A minibinder against a PAS domain-containing protein

A proline, its nonpolar ring set between an aspartate and a valine, marked the binding site on a PAS domain-containing protein from Kiloniella laminariae. Every statement about binding here came from computation, as did every structure; nothing was measured.

Target: MYNVKDILDCSETGDVTRHWLYLTQTGVVPSLSDMDPVHFPKALPHISLFKYNPEDDDYYCRLAGEDVSNAHSIRMKGKNLSVLYPDEQFKTIRMHWNSVRSRKEALVVSCELHHSVKIIPSLHVILPLKEDESDELVMSISVYRYDVDYFHNDDVSRSYKYTYITDEIRQSLLNS

Starting minibinder: MTKANLLRYLYRKARNPEIRDAIRVLYDWYAGSDDPDDDPDADFDPDFDPDFDDLDDDLDDFYDFLDSLSDAFRRLLQ

Predicted complex (target, then binder):
């Protein structure tokens, strides 16, 4: 399992997370226009950006990097989160992403995929953003260490660790 | 010149599929379109002719190019 500080050491998640943390304070959500992807080029294949639709309680994919799309084996742009995952996984992700928006805190997800004796880690950072006064967005940076055969394999089990970047953790990360 | 027009140009010049995909993500970001059918080849400005010689290369070379592109974007916004 990755810990929260491993995010800053991971080249795919570190620059974007530092950029987001620099732009925000506790209880403040940066606008998408404040984020500049040229500051986090190594995140680009791993990014997906979703717009929350409160009428459907679902998330619409605005853009997605190639590595994330390949992990799902479909083109993600233009699709709802509910289409990208089986129903029970969708409901769990939706619950956490709704919590990210209401808490206005970044979420770190450490995942371990267990297949036989093999343990394959993945790391995810979930960032709340806004676009307009009323539009809420969620940006996900996902680093998978396995191909599509493991991602959709029914013979595997998954374990998760969820850590919100609270004000105390944020201060620890920025001071390190 | 807008960042979207620069990315349209770079997308047409790039031959590596992984580099083209990265440019498409940047285009989607800066153009701000939710339309899945909007792509960087649309509305290309044929009068734009920046001094970029090649974009052929592996993914590591593209990340180096993105670093160089960051400076170009800053100059465009000034």
């Amino acid at each position: 399992m990755y810990n929260v500080k491993d995010i800053l050491d991971c080249s795919e998640t570190g620059d974007v997370t530092r950029h987001w943390l620099y732009l925000t304070q506790t209880g403040v959500v940066p606008s998408l226009s404040d984020m500049d992807p040229v500051h986090f080029p190594k995140a680009l294949p791993h990014i997906s950006l979703f717009k929350y639709n409160p009428e459907d309680d679902d998330y619409y994919c605005r853009l997605a990097g190639e590595d994330v799309s390949n992990a799902h084996s479909i083109r993600m742009k233009g699709k709802n989160l509910s289409v990208l995952y089986p129903d029970e996984q969708f409901k769990t992700i939706r619950m956490h992403w709704n919590s990210v928006r209401s808490r206005k805190e970044a979420l770190v997800v450490s995942c371990e995929l267990h297949h036989s004796v093999k343990i394959i880690p993945s790391l995810h950072v979930i960032l709340p953003l806004k676009e307009d006064e009323s539009d809420e967005l969620v940006m996900s940076i996902s680093v998978y260490r396995y191909d599509v055969d493991y991602f959709h394999n029914d013979d595997v089990s998954r374990s998760y660790k969820y850590t919100y970047i609270t004000d105390e953790i944020r201060q620890s990360l920025l001071n390190s | 010149m807008t960042k979207a027009n620069l990315l349209r140009y770079l997308y047409r010049k790039a031959r590596n599929p992984e580099i083209r995909d990265a440019i498409r993500v940047l285009y989607d970001w800066y153009a701000g379109s939710d339309d899945p059918d909007d792509d960087p080849d649309a509305d290309f400005d044929p009068d734009f002719d920046p001094d970029f010689d090649d974009l052929d290369d592996d993914l590591d070379d593209f990340y180096d190019f993105l670093d160089s592109l960051s400076d170009a974007f800053r100059r465009l916004l000034q």

That proline was the target's Pro37, and the binder's second helix met it with Leu26, Trp29 and Tyr30. The binder's Asp28 and Asp34 paired with the target's Lys77 and Arg62, respectively. Each step altered the parent sequence, meaning the best design up to that point.

Step 1. The call for Ser68 to Ala was that predicted binding went up. In the binder's fourth helix, serine had made no steady contact, whereas alanine packed on the target's Val38. The pose shifted, bringing binder Ala72 against target Val38 and Pro41, and binder Arg75 against Pro41. A methyl group probably suited this nonpolar patch better than a hydroxyl. The variant became the parent sequence.

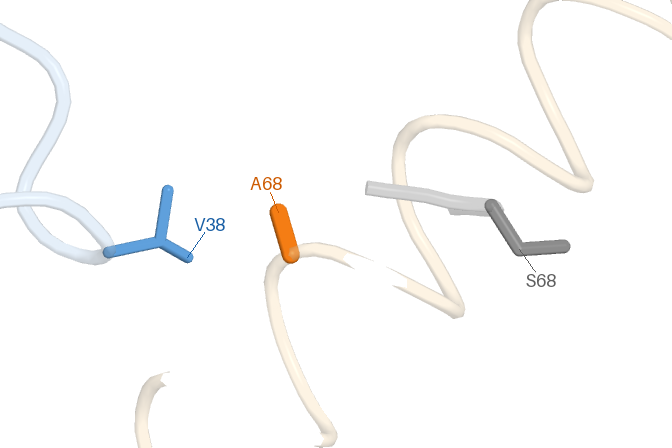
Ser68 to Ala near target Val38, with the old binder laid onto the new pose, the old side chain gray, the new one orange and target residues blue. These views use one predicted model apiece and draw its polar contacts as dashes; the description keeps to bonds found in a majority of the models.

Step 2. When Ala31 to Thr was put into the binder, predicted affinity fell sharply. Neither residue held a target contact, yet binder Asp34 lost its salt bridges to target Lys51 and Arg62, and binder Ala68 left target Val38. Threonine's branched side chain may have fitted the second helix poorly.

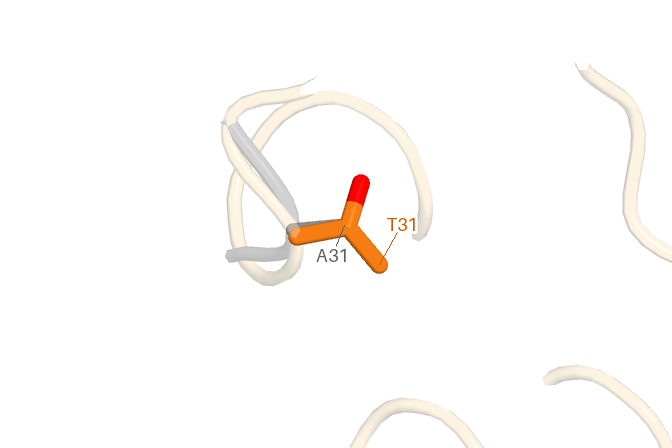
Ala31 to Thr, with no target residue close enough to draw.

Step 3. Following Leu26 to Ser, Asp34 to Phe, Ala68 to Lys and Arg75 to Gln, the binder was predicted to bind far more weakly, and no reliable pose emerged. The changes removed a leucine that had covered target Pro37 and Leu44 and a carboxylate that had paired with target Lys51 and Arg62. They also put a charge where the binder had met Val38. Any of these could have contributed.

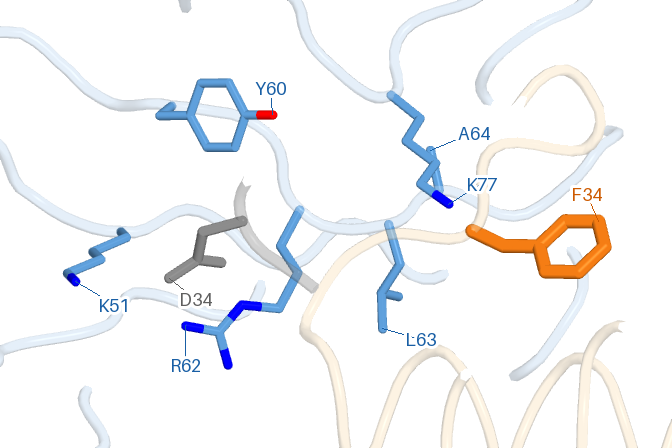
Asp34 to Phe, laid onto the earlier pose, with target Lys51, Tyr60, Arg62, Leu63, Ala64 and Lys77.

Step 4. For Pro46 to Glu, the computed call was weaker binding. This loop position had no steady target contact in either form. Binder Ala68 and Ala72 lost target Val38, although binder Phe73 reached it, and binder Asp34 lost target Lys51. Proline's rigidity may have helped organize the loop.

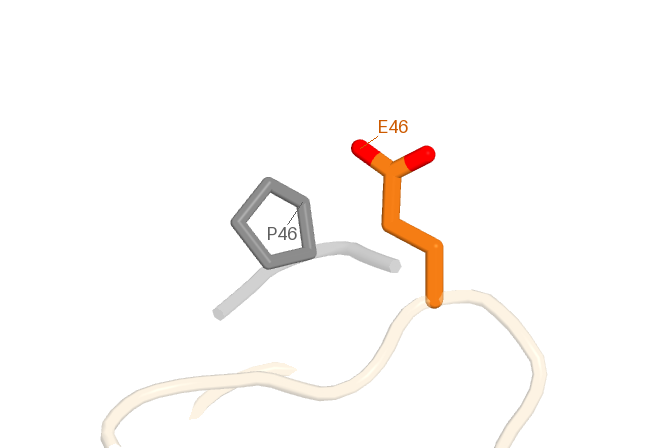
Pro46 to Glu, with the old binder laid onto the new pose and no target residue within drawing range.

Step 5. With Asp21 to Ser in the binder, modelled affinity dropped steeply. The aspartate, in the second helix, had lain against the target's like-charged Glu66. Serine removed that pairing and made a hydrogen bond to Glu66, an apparent improvement that left the result unexplained locally. Elsewhere, binder Asp34 lost target Lys51 and binder Leu76 lost target Pro45.

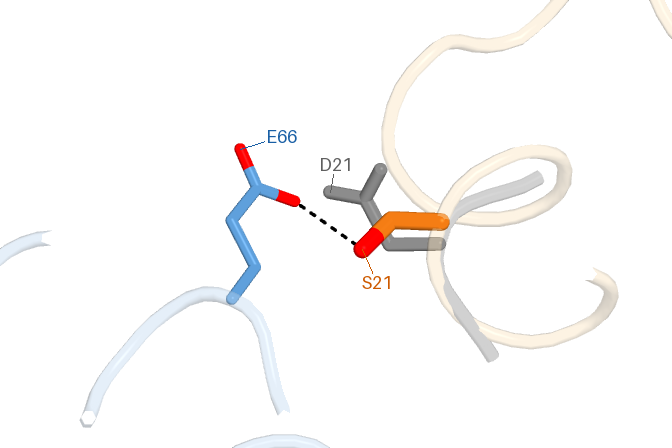
Asp21 to Ser beside target Glu66.

Step 6. After Asp21 to His, Ala22 to Ile, Pro40 to Phe and Ala72 to Asp, binding was expected to be far weaker. In a shifted pose, His21 still lay on target Glu66, Ile22 reached target Pro45, and Phe40 found no steady partner. Asp72 gave up alanine's contacts with target Val38 and Pro41. A carboxylate plausibly suited that nonpolar surface badly, though its effect was not isolated.

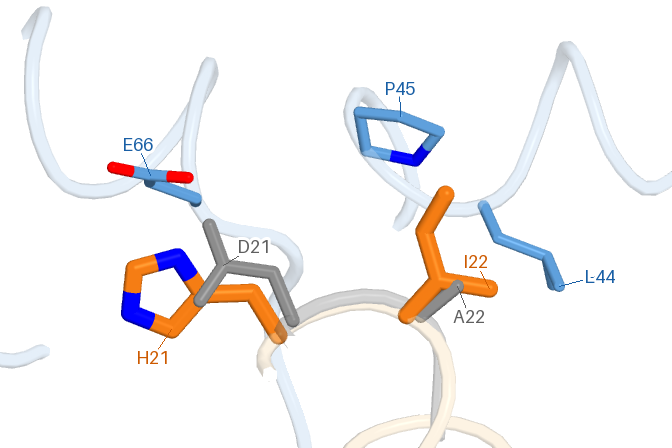
Asp21 to His and Ala22 to Ile, with target Leu44, Pro45 and Glu66.

Step 7. The prediction for Asp21 to Glu, Pro36 to Leu, Leu69 to Val and Arg75 to Gln was a large fall in binding. Glu21 hydrogen-bonded to the backbone of target Glu66 but kept the like charge. Leu36 and Val69 lost their predecessors' glancing contacts, and Gln75 lost target Pro41. The pose moved, and binder Asp34 forfeited both salt bridges and its hydrogen bond to target Tyr60. No single change could be blamed.

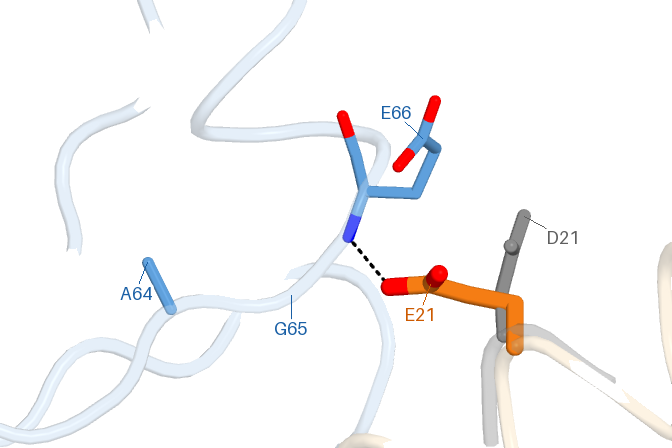
Asp21 to Glu, with target Ala64, Gly65 and Glu66.

Step 8. When Asp28 to Glu was introduced, predicted affinity fell. Both acids, from the second helix, packed on target Leu63 and formed a salt bridge with target Lys77. However, binder Asp34 lost target Lys51 and binder Leu76 lost target Pro45. The extra methylene may have nudged the binder, suggesting that length mattered as well as charge.

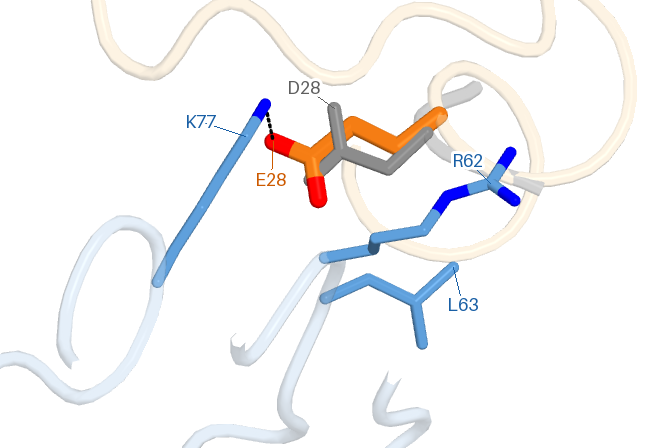
Asp28 to Glu, with target Arg62, Leu63 and Lys77.

Step 9. Following Trp29 to Phe, Tyr30 to Asn, Pro40 to Lys and Leu76 to Ile, modelled binding was much weaker, with no dependable pose. Trp29 had filled a hydrophobic surface formed by target Leu32, Met35, Pro37, Phe40, Leu63 and Met139. Tyr30 had hydrogen-bonded to target Asp36, and Leu76 had covered target Pro41 and Pro45. Shrinking both aromatics was a plausible cause, but was not tested separately.

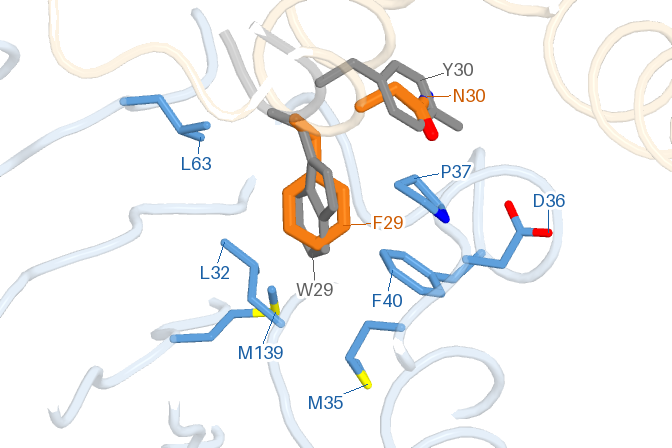
Trp29 to Phe and Tyr30 to Asn, with target Leu32, Met35, Asp36, Pro37, Phe40, Leu63 and Met139.

Step 10. The call for Leu6 to Phe, Glu18 to Gln, Leu26 to Met and Arg75 to Glu was that predicted binding went up. Positions 6 and 18 made no steady target contact before or after. Flexible Met26 kept leucine's contacts with target Pro37 and Leu44 and added Val38. Glu75 kept target Pro41 and also packed on Lys42, where an acid might be more welcome than arginine. Binder Lys3 gained a salt bridge to target Asp36, while binder Asp21 and Arg24 hydrogen-bonded to the backbone of target Glu66 and Ala64, respectively. Some packing was lost, including binder Leu76 on target Pro45. The credit was shared, and all four changes entered the parent sequence.

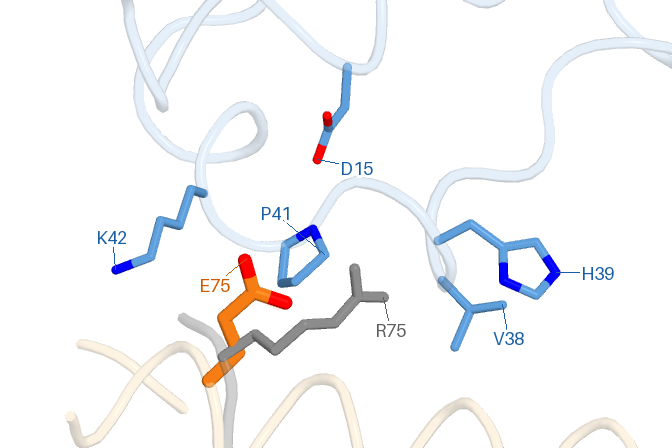
Arg75 to Glu, with target Asp15, Val38, His39, Pro41 and Lys42.

Step 11. With Asp21 to Tyr in place, computed affinity declined. Tyrosine packed on target Glu66 without the like charge, but lacked aspartate's backbone hydrogen bond, and binder Arg24 lost its bond to target Ala64. These bonds may have mattered more than the repulsion.

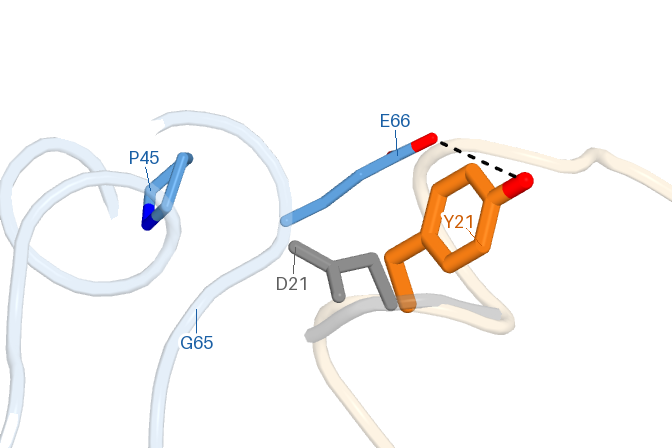
Asp21 to Tyr, with target Pro45, Gly65 and Glu66.

Step 12. After Arg24 to Lys, Met26 to His, Trp29 to Phe and Ala68 to Phe, the binder was predicted to bind far more weakly and could not be placed with confidence. All four original residues had touched the target. Phenylalanine lacked the indole NH available to Trp29, which had hydrogen-bonded to the backbone of target Met35. His26 brought polarity to a nonpolar patch, and Phe68 may have crowded target Val38. These possible causes could not be separated.

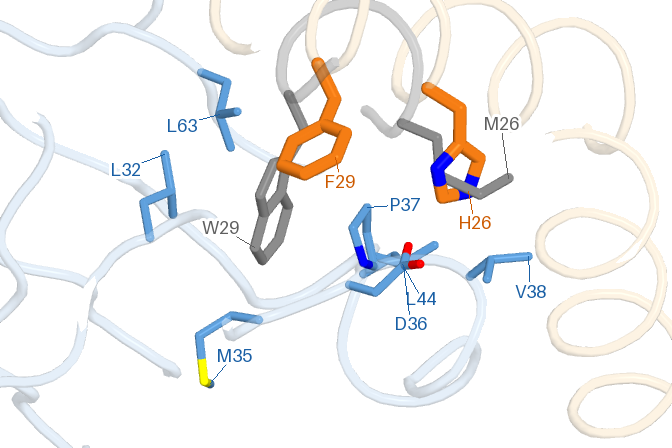
Trp29 to Phe and Met26 to His, laid onto the earlier pose, with target Leu32, Met35, Asp36, Pro37, Val38, Leu44 and Leu63.

Step 13. For Ile19 to Gln, the prediction was weaker binding. Neither side chain steadily touched the target, but binder Arg24 and Asp34 lost their hydrogen bonds to target Ala64 and Tyr60, respectively. Isoleucine may have supported the second helix from within the binder.

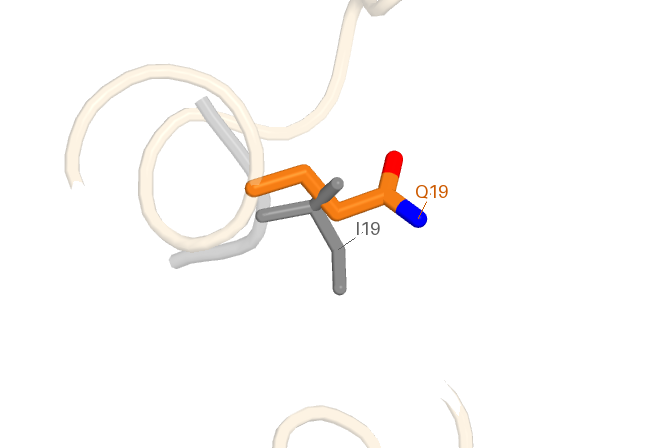
Ile19 to Gln, with no target residue near enough to show.

Step 14. When Phe52 to Pro was put into the binder, predicted affinity held. Proline often disrupts helices, but this third-helix position had no steady target contact in either form, and the interface appeared unchanged. The parent sequence was retained.

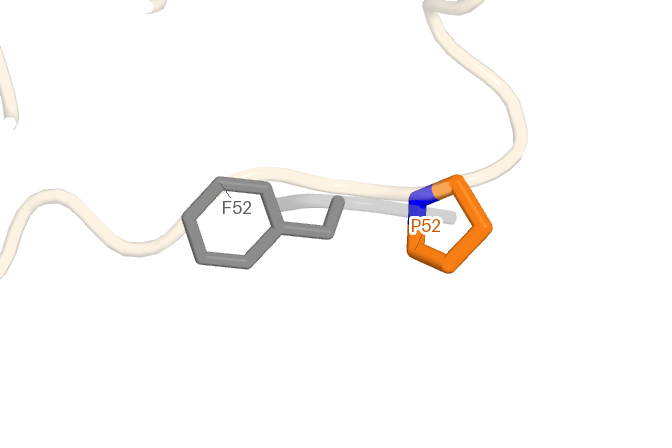
Phe52 to Pro, with no target residue close enough to draw.

Step 15. Following Asp41 to Glu, the binder was expected to bind about as strongly as before. Neither acid engaged the target from this loop, which probably explained the tolerance. The change was not carried forward.

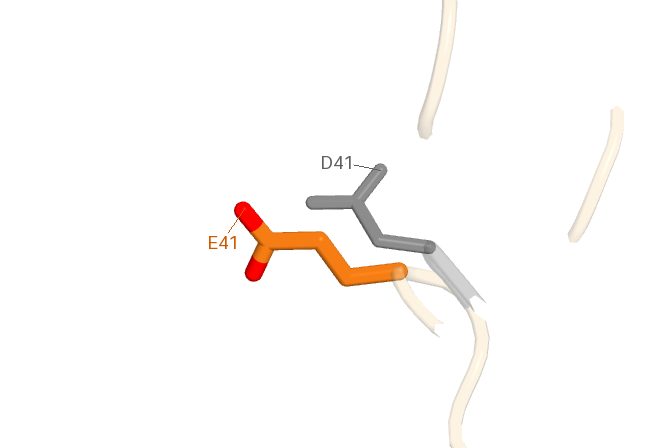
Asp41 to Glu, with no target residue within drawing range.

The best design came from step 10 and carried Leu6 to Phe, Glu18 to Gln, Leu26 to Met, Ser68 to Ala and Arg75 to Glu. Its interface was modelled with confidence, and its predicted binding was far stronger than the starting design's.

Final minibinder: MTKANFLRYLYRKARNPQIRDAIRVMYDWYAGSDDPDDDPDADFDPDFDPDFDDLDDDLDDFYDFLDALSDAFRELLQ

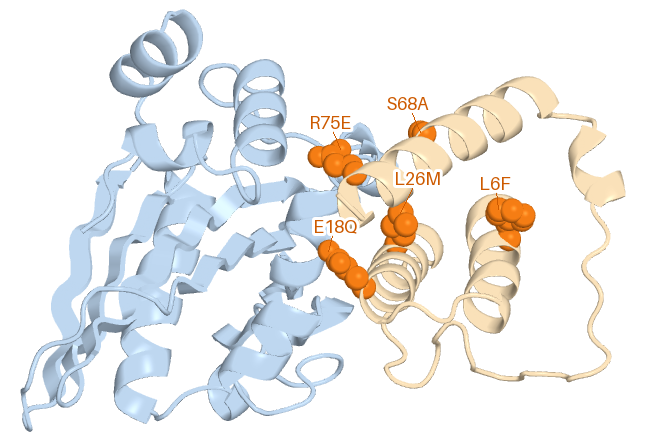
The whole final complex, with the target pale blue, the binder pale orange and side chains that differ from the start as orange spheres.

The predictions favored a hydrophobic center with polar contacts around it. On the binder, this meant a large aromatic, Trp29, against target Met35, Pro37 and Leu63, flanked by nonpolar Met26 and by Tyr30 bonding to target Asp36. The fourth helix covered target Val38 and Pro41 with small Ala68 and Ala72 and larger nonpolar Leu69 and Leu76, and placed Glu75 beside target Lys42. Short acids suited the target's basic residues, with binder Asp28 at Lys77 and Asp34 at Lys51 and Arg62. Binder Asp21 outperformed every replacement tried, despite its like-charged neighbor.

Designs fared worse in the predictions when they lengthened Asp28 or, among other changes, shrank Trp29 or put charge or bulk at position 68 or 72. Replacing binder Ile19, Ala31 or Pro46 was also disfavored, although none steadily touched the target.